Residue Replacements in a Minibinder Directed at a Flavobacterium Thioesterase

The target is a thioesterase from Flavobacterium, with the sequence: MELKTFYNIRFSDCDSFKHLNNSRYVDYMLNAREDHLKEFHDISMTYLYSKGSGWMVNKHEIIYLNPANYGEQVCIKSELLKYSDDSLFVEMTMWNEQETHIKAILWTKFIHINLLTGKRDNHPEWFAQLAIPLENKEILKPSISERLSVLMPQKV

The starting design is a minibinder of 79 residues: NNYFLVIKAIFTDKDGNQIHLEINKDEDGRIEAEFSDQDGNLLEEADSGMTDDFMLEKIRQALGDMPVSPQDVLELIKQ

This is the structural model for those sequences.
Amino acid sequence: MELKTFYNIRFSDCDSFKHLNNSRYVDYMLNAREDHLKEFHDISMTYLYSKGSGWMVNKHEIIYLNPANYGEQVCIKSELLKYSDDSLFVEMTMWNEQETHIKAILWTKFIHINLLTGKRDNHPEWFAQLAIPLENKEILKPSISERLSVLMPQKV
Amino acid sequence: NNYFLVIKAIFTDKDGNQIHLEINKDEDGRIEAEFSDQDGNLLEEADSGMTDDFMLEKIRQALGDMPVSPQDVLELIKQ
């Protein structure tokens, strides 16, 4: 099942050329990932916090391909690429409304933080049971550029 | 260190030319940014010790004709 939702690009997030600011792509994509977890898996951030778990971004890798324009509706998709004992590796992609061309791809590493100690540690077992089935190993590539090559049509 | 942040951004034009930006933020809030071409050649460097104007100059030099606002890249580095 493909996790996807649609978003309108807001005026306040755009530059003077009416393109989505580069710094705002990450915000749209991270918010979409949260929406996907809630909508498709019934996993809310408030529930995770109530269980004593949080996640911090450790690394972003993003490729900007095509501008998202003010007033445009974009499609954002997400996948869990890799589950690890103390981290999650997630892909988000932004597409035009018709899902025919990709605007950006984001790879993010989240590290697990124990909210009682404030320190990085391993995922609790209840979370492992929840998250491991969501892992999609089939799409993982050695690099974001190789993954992008799969998502883009080859030139003829 | 578990709490520093790395950001890698790749800017692409319609001809497939790429500029790569790597941003490293340490625990003390120090920022280092490195621009390279798609072959890995160093183009420019910037850090949090620079003024915004000087950093913008480095960004413009690295981006060249890339269809990306230097101000948006500055915001990405300093976010």

All structures and binding effects described here are computed predictions that experiments have yet to confirm.

The first step, V68L, enlarges a binder loop valine that only grazes target Asn22. Following V68L, the binder is predicted to bind far less tightly than the starting design. No reliable pose emerges, and so slight an original contact does not explain the loss. Val68 stays.

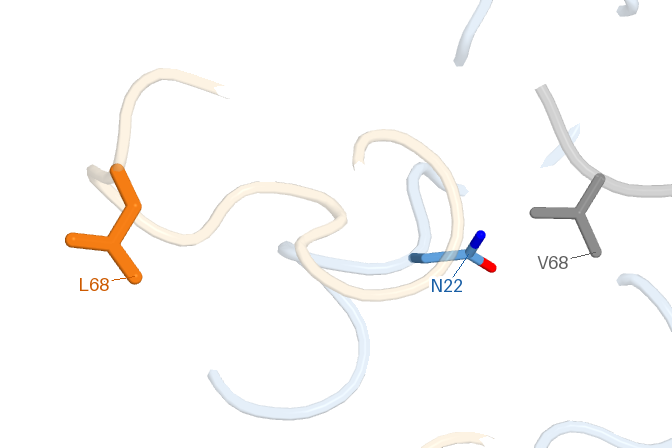
V68L is overlaid on the earlier design's pose near target Asn22, with the old side chain gray, the new one orange and target residues blue. In every panel, a dashed line is a polar contact in that particular model; some don't hold up in repeat predictions, and the text doesn't count them.

F11G removes a ring on the binder's first strand that rests against target Tyr64. Its predicted affinity is greatly diminished versus the starting design. The variant cannot be placed with confidence, plausibly because the aromatic contact helps seat the strand. Phe11 is kept.

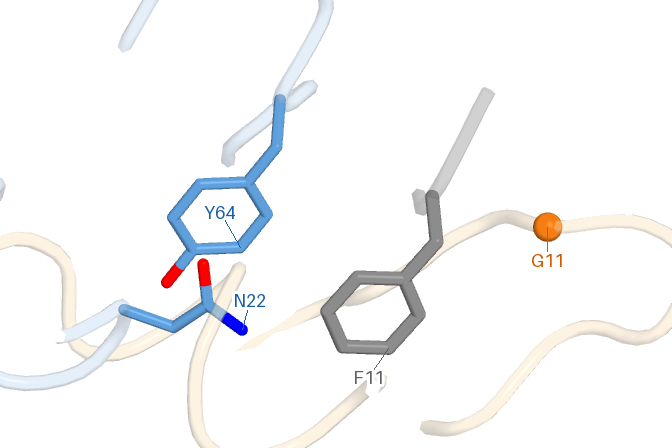
F11G is overlaid on the earlier pose beside target Asn22 and Tyr64.

T12M replaces the next strand residue, which lightly touches target Ile63, Tyr64 and Leu65. The T12M variant is expected to be much less able to bind than the starting design. It has no dependable pose; a short, β-branched side chain may suit this strand position better than a long, flexible one. The replacement is dropped.

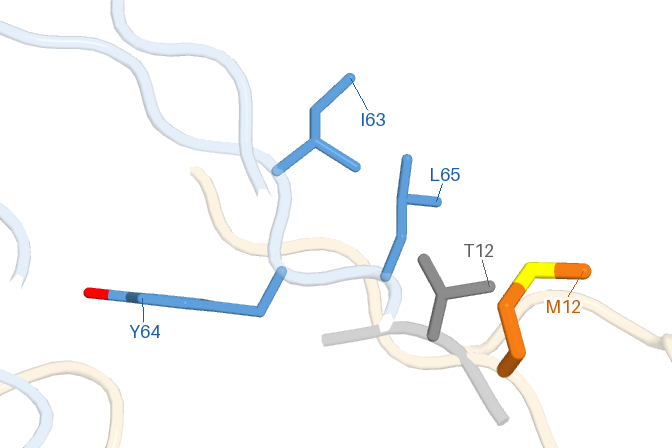
T12M is shown with target Ile63, Tyr64 and Leu65.

A9Y+I10L changes two neighbours in that strand. Binder Ala9 brushes target Ile62 and Tyr64, while binder Ile10 forms backbone hydrogen bonds with both and lies against target Ile63. Upon A9Y+I10L, the complex is predicted to form less readily than with the starting design. Its arrangement is uncertain. Tyrosine may crowd the interface, or leucine may support the strand less well, and neither is kept.

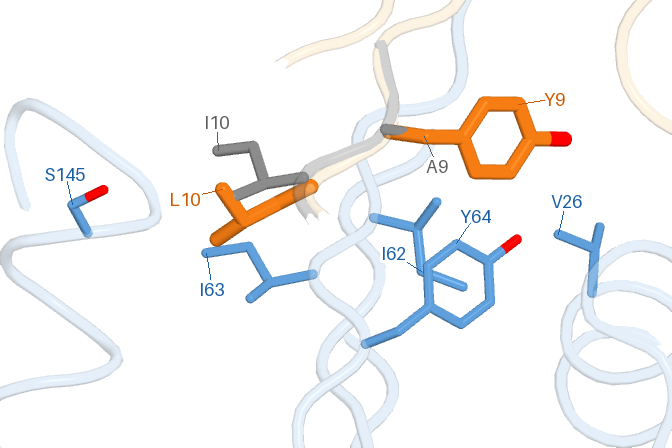
A9Y+I10L is overlaid on the earlier pose among target Val26, Ile62, Ile63, Tyr64 and Ser145.

D72S alters the binder's second helix, where Asp72 touches target Asn21 and Asn22 and sits near the negative charge of target Asp15. Once D72S is made, the binder is predicted to grip the target far more tightly than the starting design does. Ser72 nestles against target Asn22 and hydrogen bonds to its backbone and side chain. Elsewhere, binder Phe4 meets target Met56, while binder Tyr3 leaves target Met56 and Ile113. Relief of charge repulsion by a small, neutral residue is the likely benefit. This variant becomes the best design so far.

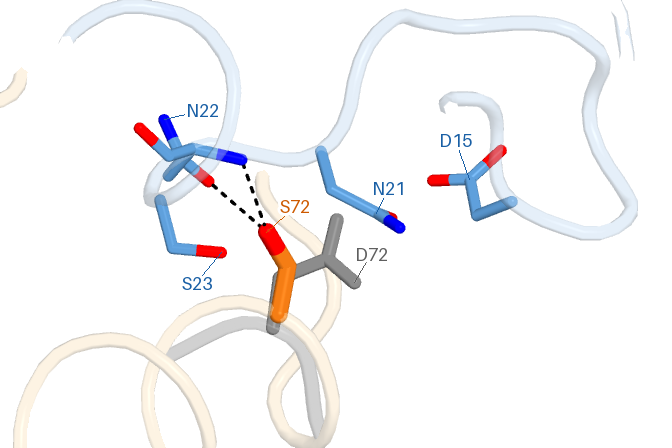
D72S is shown with target Asp15, Asn21, Asn22 and Ser23.

E75D shortens a glutamate on the same helix that scarcely reaches target Asn21 and Ser23. E75D leaves a stronger predicted binder than the best design so far. Asp75 hydrogen bonds to target Asn21, which binder Ser72 now touches too, and binder Gln79 gains hydrogen bonds to target Asp27 and the backbone of target Ser23. The shorter side chain probably positions its carboxylate better and lets the helix settle. E75D is carried forward.

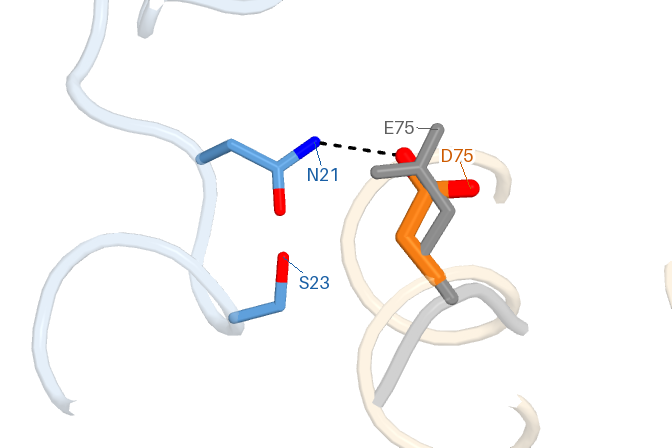
E75D is shown with target Asn21 and Ser23.

I7R places a positive charge where binder Ile7 leans on target His60. Following I7R, the modelled binder holds the target far less tightly than the best design so far. Arg7 still meets His60. Binder Tyr3 gains contact with target Ile111 and Ile113, and binder Ala9 with target Tyr64, but binder Val6 and Lys8 part from target Lys59, as does binder Ser72 from target Asn21. A long, charged side chain may shift a strand that isoleucine seats well. Ile7 stays.

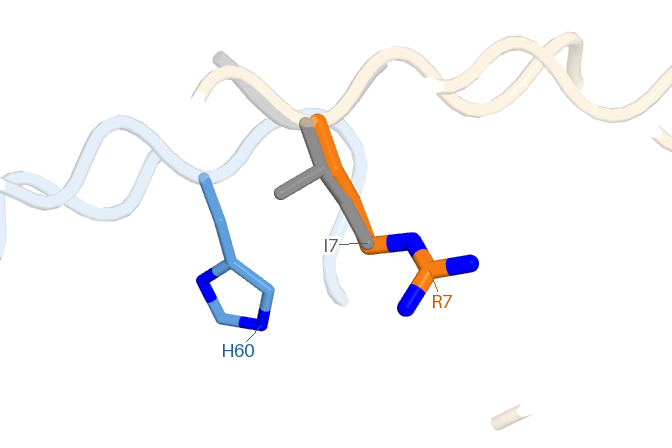
I7R is shown with target His60.

F4H+P67E changes two binder loop residues. Phe4 touches target Met56 and makes a backbone hydrogen bond to target Asn58, while Pro67 skims target His19. Predicted affinity is roughly retained from the best design so far. His4 keeps the hydrogen bond but loses Met56, and Glu67 finds no lasting partner, suggesting that neither original side chain contributes much. The pair is not adopted.

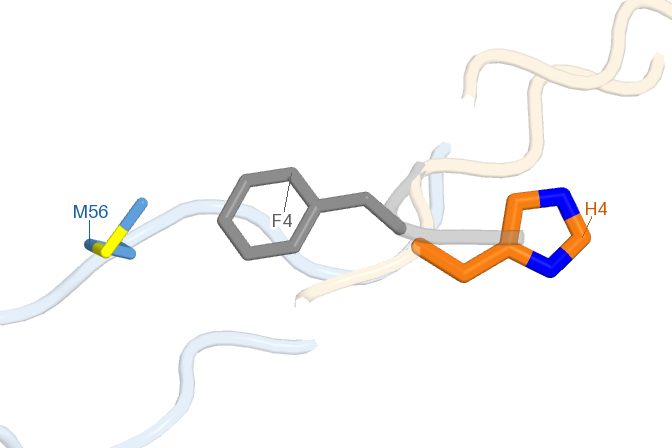
F4H is shown with target Met56.

V6T+T12V exchanges similarly shaped residues along the binder's strand. Val6 pairs through its backbone with target Asn58 and His60 and touches target Lys59; Thr12 by now pairs with target Tyr64 and rests on target Leu65. The V6T+T12V variant is expected to be better able to bind than the best design so far. The backbone bonds persist, Thr6 loses the Lys59 contact, and Val12 still meets Leu65. Valine may suit that leucine, and threonine its more polar surroundings, but their contributions cannot be separated. Both are carried forward.

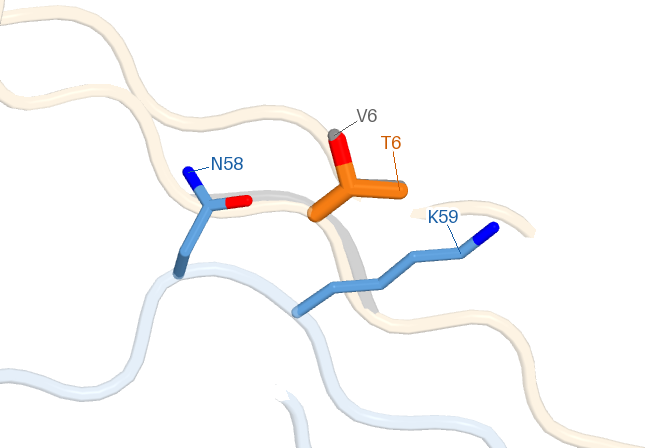
V6T is shown with target Asn58 and Lys59.

F11K puts lysine in place of the binder ring that lies on target Tyr64. Upon F11K, the complex is predicted to form much less readily than with the best design so far. No trustworthy pose results, presumably because a flexible, charged chain cannot reproduce a broad aromatic surface. Phe11 remains.

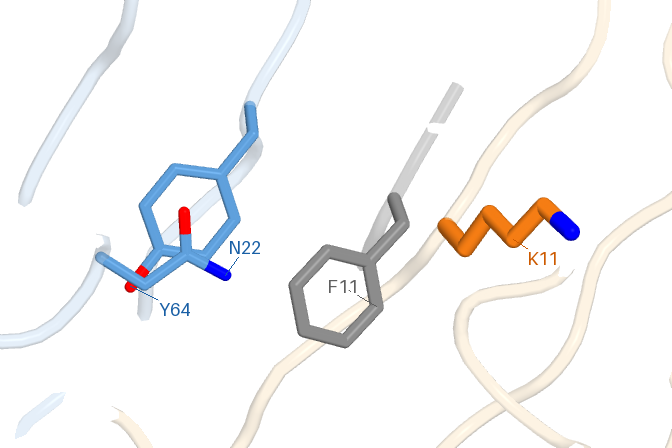
F11K is shown with target Asn22 and Tyr64.

Q79F replaces the binder's terminal glutamine, which touches target Ser23 and hydrogen bonds to its backbone and to target Asp27. Once Q79F is made, the binder is expected to grip about as tightly as the best design so far. Phe79 gives up those bonds and lies against target Ser23 and Val26, so nonpolar contact seems to compensate. Gln79 is retained.

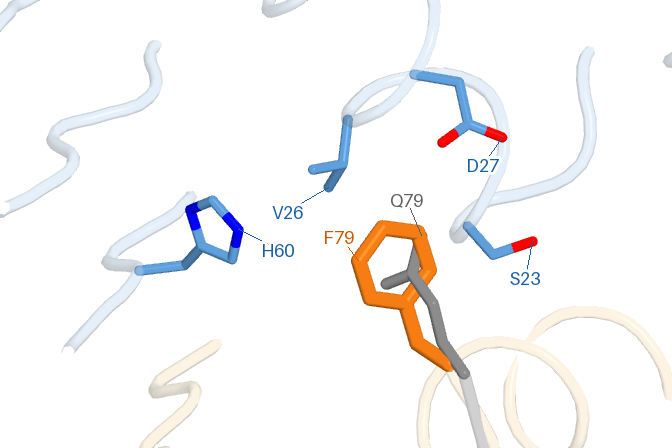
Q79F is shown with target Ser23, Val26, Asp27 and His60.

K8G removes the side chain of binder Lys8, which lies against the like-charged target Lys59 while its backbone pairs with target His60 and Ile62. K8G leaves a far weaker predicted binder than the best design so far. The pose changes, and Gly8 keeps only the pairing with Ile62. Glycine's flexibility probably costs the strand more than removing the repulsion returns. The replacement is discarded.

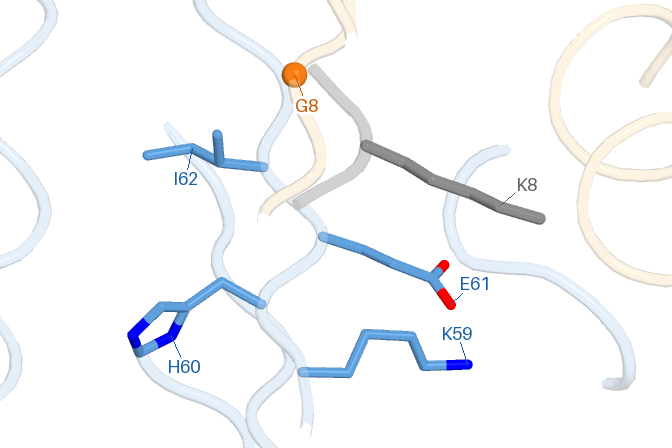
K8G is shown with target Lys59, His60, Glu61 and Ile62.

N1Q lengthens the binder's first residue, which has no persistent contact with the target. Following N1Q, the binder is predicted to bind about as tightly as the best design so far. Gln1 is equally unengaged, which likely explains the indifference. Asn1 stays.

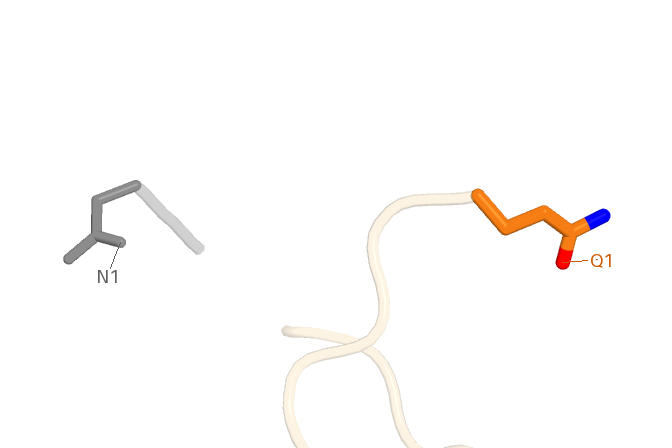
N1Q is shown with the old binder overlaid on the new pose and no target residue near enough to draw.

K8S substitutes serine for the binder lysine that flanks target Lys59 and pairs with target His60 and Ile62. Computed affinity stays near that of the best design so far. Ser8 preserves the backbone pairing and touches target Glu61, while binder Gln79 loses its bond to target Asp27. Set beside K8G, this suggests that position 8 needs a steady strand backbone more than it needs lysine. K8S is not carried forward.

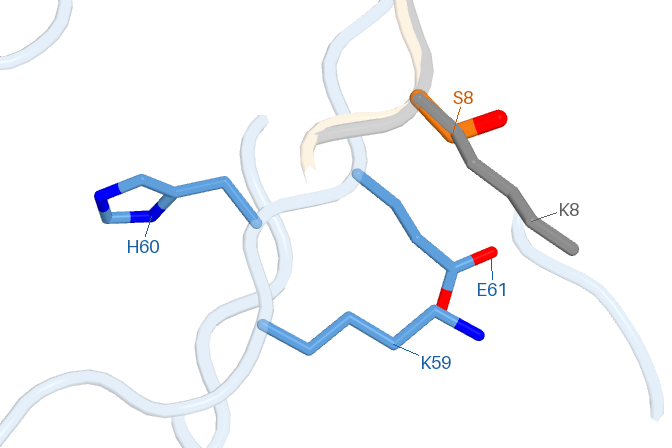
K8S is shown with target Lys59, His60 and Glu61.

S72G removes the binder side chain that touches and hydrogen bonds to target Asn22. The S72G variant is expected to be about as able to bind as the best design so far. Gly72 makes only glancing contact with target Asn21, Asn22 and Ser23, and binder Gln79 no longer rests on Ser23. The gain from D72S therefore probably owes more to losing aspartate than to serine's hydrogen bonds. Ser72 is kept.

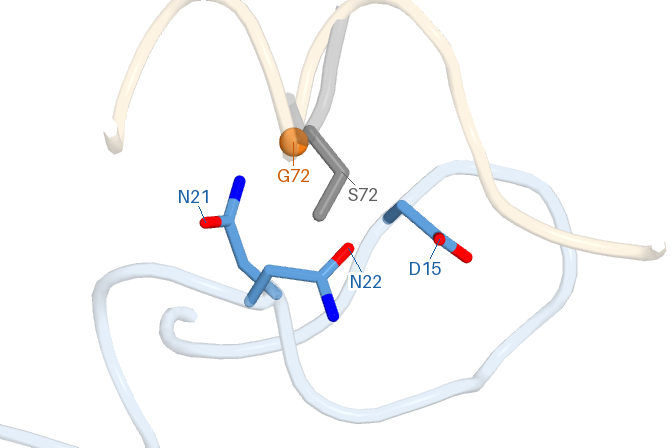
S72G is shown with target Asp15, Asn21 and Asn22.

K8N+S72Q alters both the binder lysine beside target Lys59 and the binder serine bonded to target Asn22. Upon K8N+S72Q, the modelled complex forms far less readily than with the best design so far. Asn8 keeps its backbone pairing and meets target Glu61. Gln72 touches target Asn21 and Asn22 and hydrogen bonds to target Asp15 and the Asn22 backbone, but binder Asp75 and Gln79 lose their hydrogen bonds to the target. The longer glutamine may displace the helix, although asparagine, a poor strand former, could also be responsible. Neither is kept.

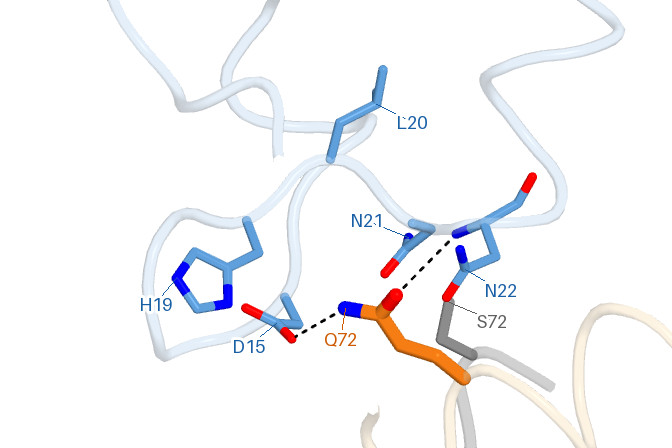
S72Q is shown with target Asp15, His19, Leu20, Asn21 and Asn22.

N1S+A9L changes the binder's unengaged Asn1 together with Ala9, which just reaches target Ile62 and Tyr64. Once both replacements are made, the binder is predicted to grip far more loosely than the best design so far. Leu9 presses against Ile62 and Tyr64, while Ser1 stays free. Binder Leu76 loses contact with target Tyr64, and hydrogen bonds disappear from binder Ser72 to the target's Asn22 backbone and from binder Asp75 to target Asn21. Bulk at position 9 may push the helix away, though A9L is not tested alone. The pair is dropped.

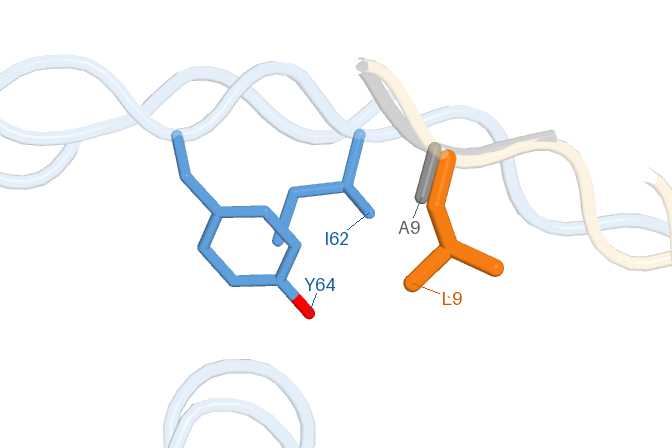
A9L is shown with target Ile62 and Tyr64.

F11D exchanges the binder ring on target Tyr64 for a short acidic side chain. F11D leaves a much weaker predicted binder than the best design so far. As with glycine and lysine, no pose can be assigned reliably, which points to loss of the ring as the common cause. Phe11 is retained.

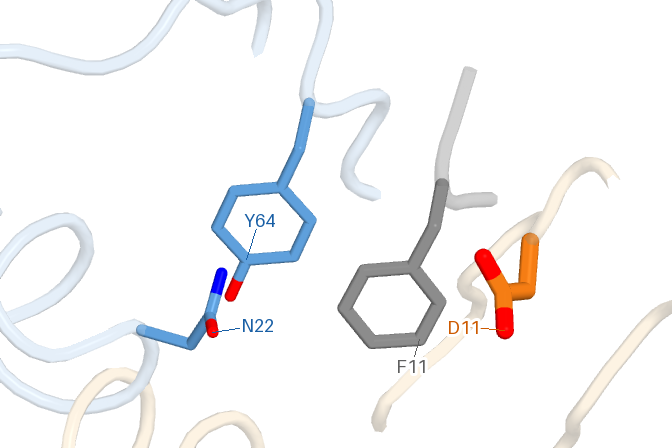
F11D is overlaid on the earlier pose beside target Asn22 and Tyr64.

T6E introduces a negative charge at binder Thr6, whose backbone pairs with target Asn58 and His60. Following T6E, the binder is expected to bind about as tightly as the best design so far. Glu6 maintains the pairing and touches target Lys59; any attraction may be damped by solvent or offset by glutamate's weaker preference for strands. Thr6 stays.

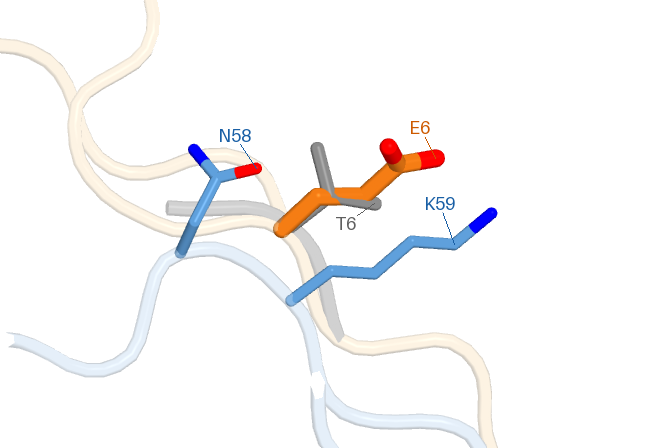
T6E is shown with target Asn58 and Lys59.

The best design overall carries V6T+T12V+D72S+E75D, has a confidently modelled interface, and is predicted to bind far more tightly than the start. Its sequence is: NNYFLTIKAIFVDKDGNQIHLEINKDEDGRIEAEFSDQDGNLLEEADSGMTDDFMLEKIRQALGDMPVSPQSVLDLIKQ

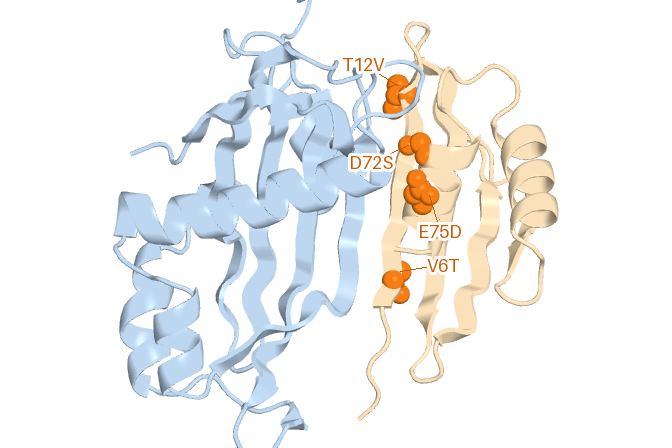
The final complex is shown with the target pale blue, the binder pale orange and side chains that differ from the start as orange spheres.

Against this target, the predictions favor a binder strand whose residues 6, 8, 10 and 12 pair backbone to backbone with the target from Asn58 to Tyr64. Along it they favor isoleucine at 7 against target His60, phenylalanine at 11 against target Tyr64, and a compact, β-branched residue at 12 beside target Leu65. Binder Leu5 and Ile10 add nonpolar contact, and position 9 probably needs to stay small, although that evidence comes only from paired replacements. Position 6 accepts threonine or glutamate, and position 8 lysine or serine. Arginine at 7, glycine at 8, methionine at 12 and loss of the ring at 11 are best avoided.

On the binder's second helix, the predictions favor a small, uncharged residue at 72, close to target Asp15, and aspartate over glutamate at 75 to engage target Asn21. Nearby, binder position 68 fares better with valine than with leucine, while position 79 can offer either glutamine's hydrogen bonds or phenylalanine's nonpolar surface. Larger side chains that add local contacts while loosening the strand or helix elsewhere appear to cost more than they gain.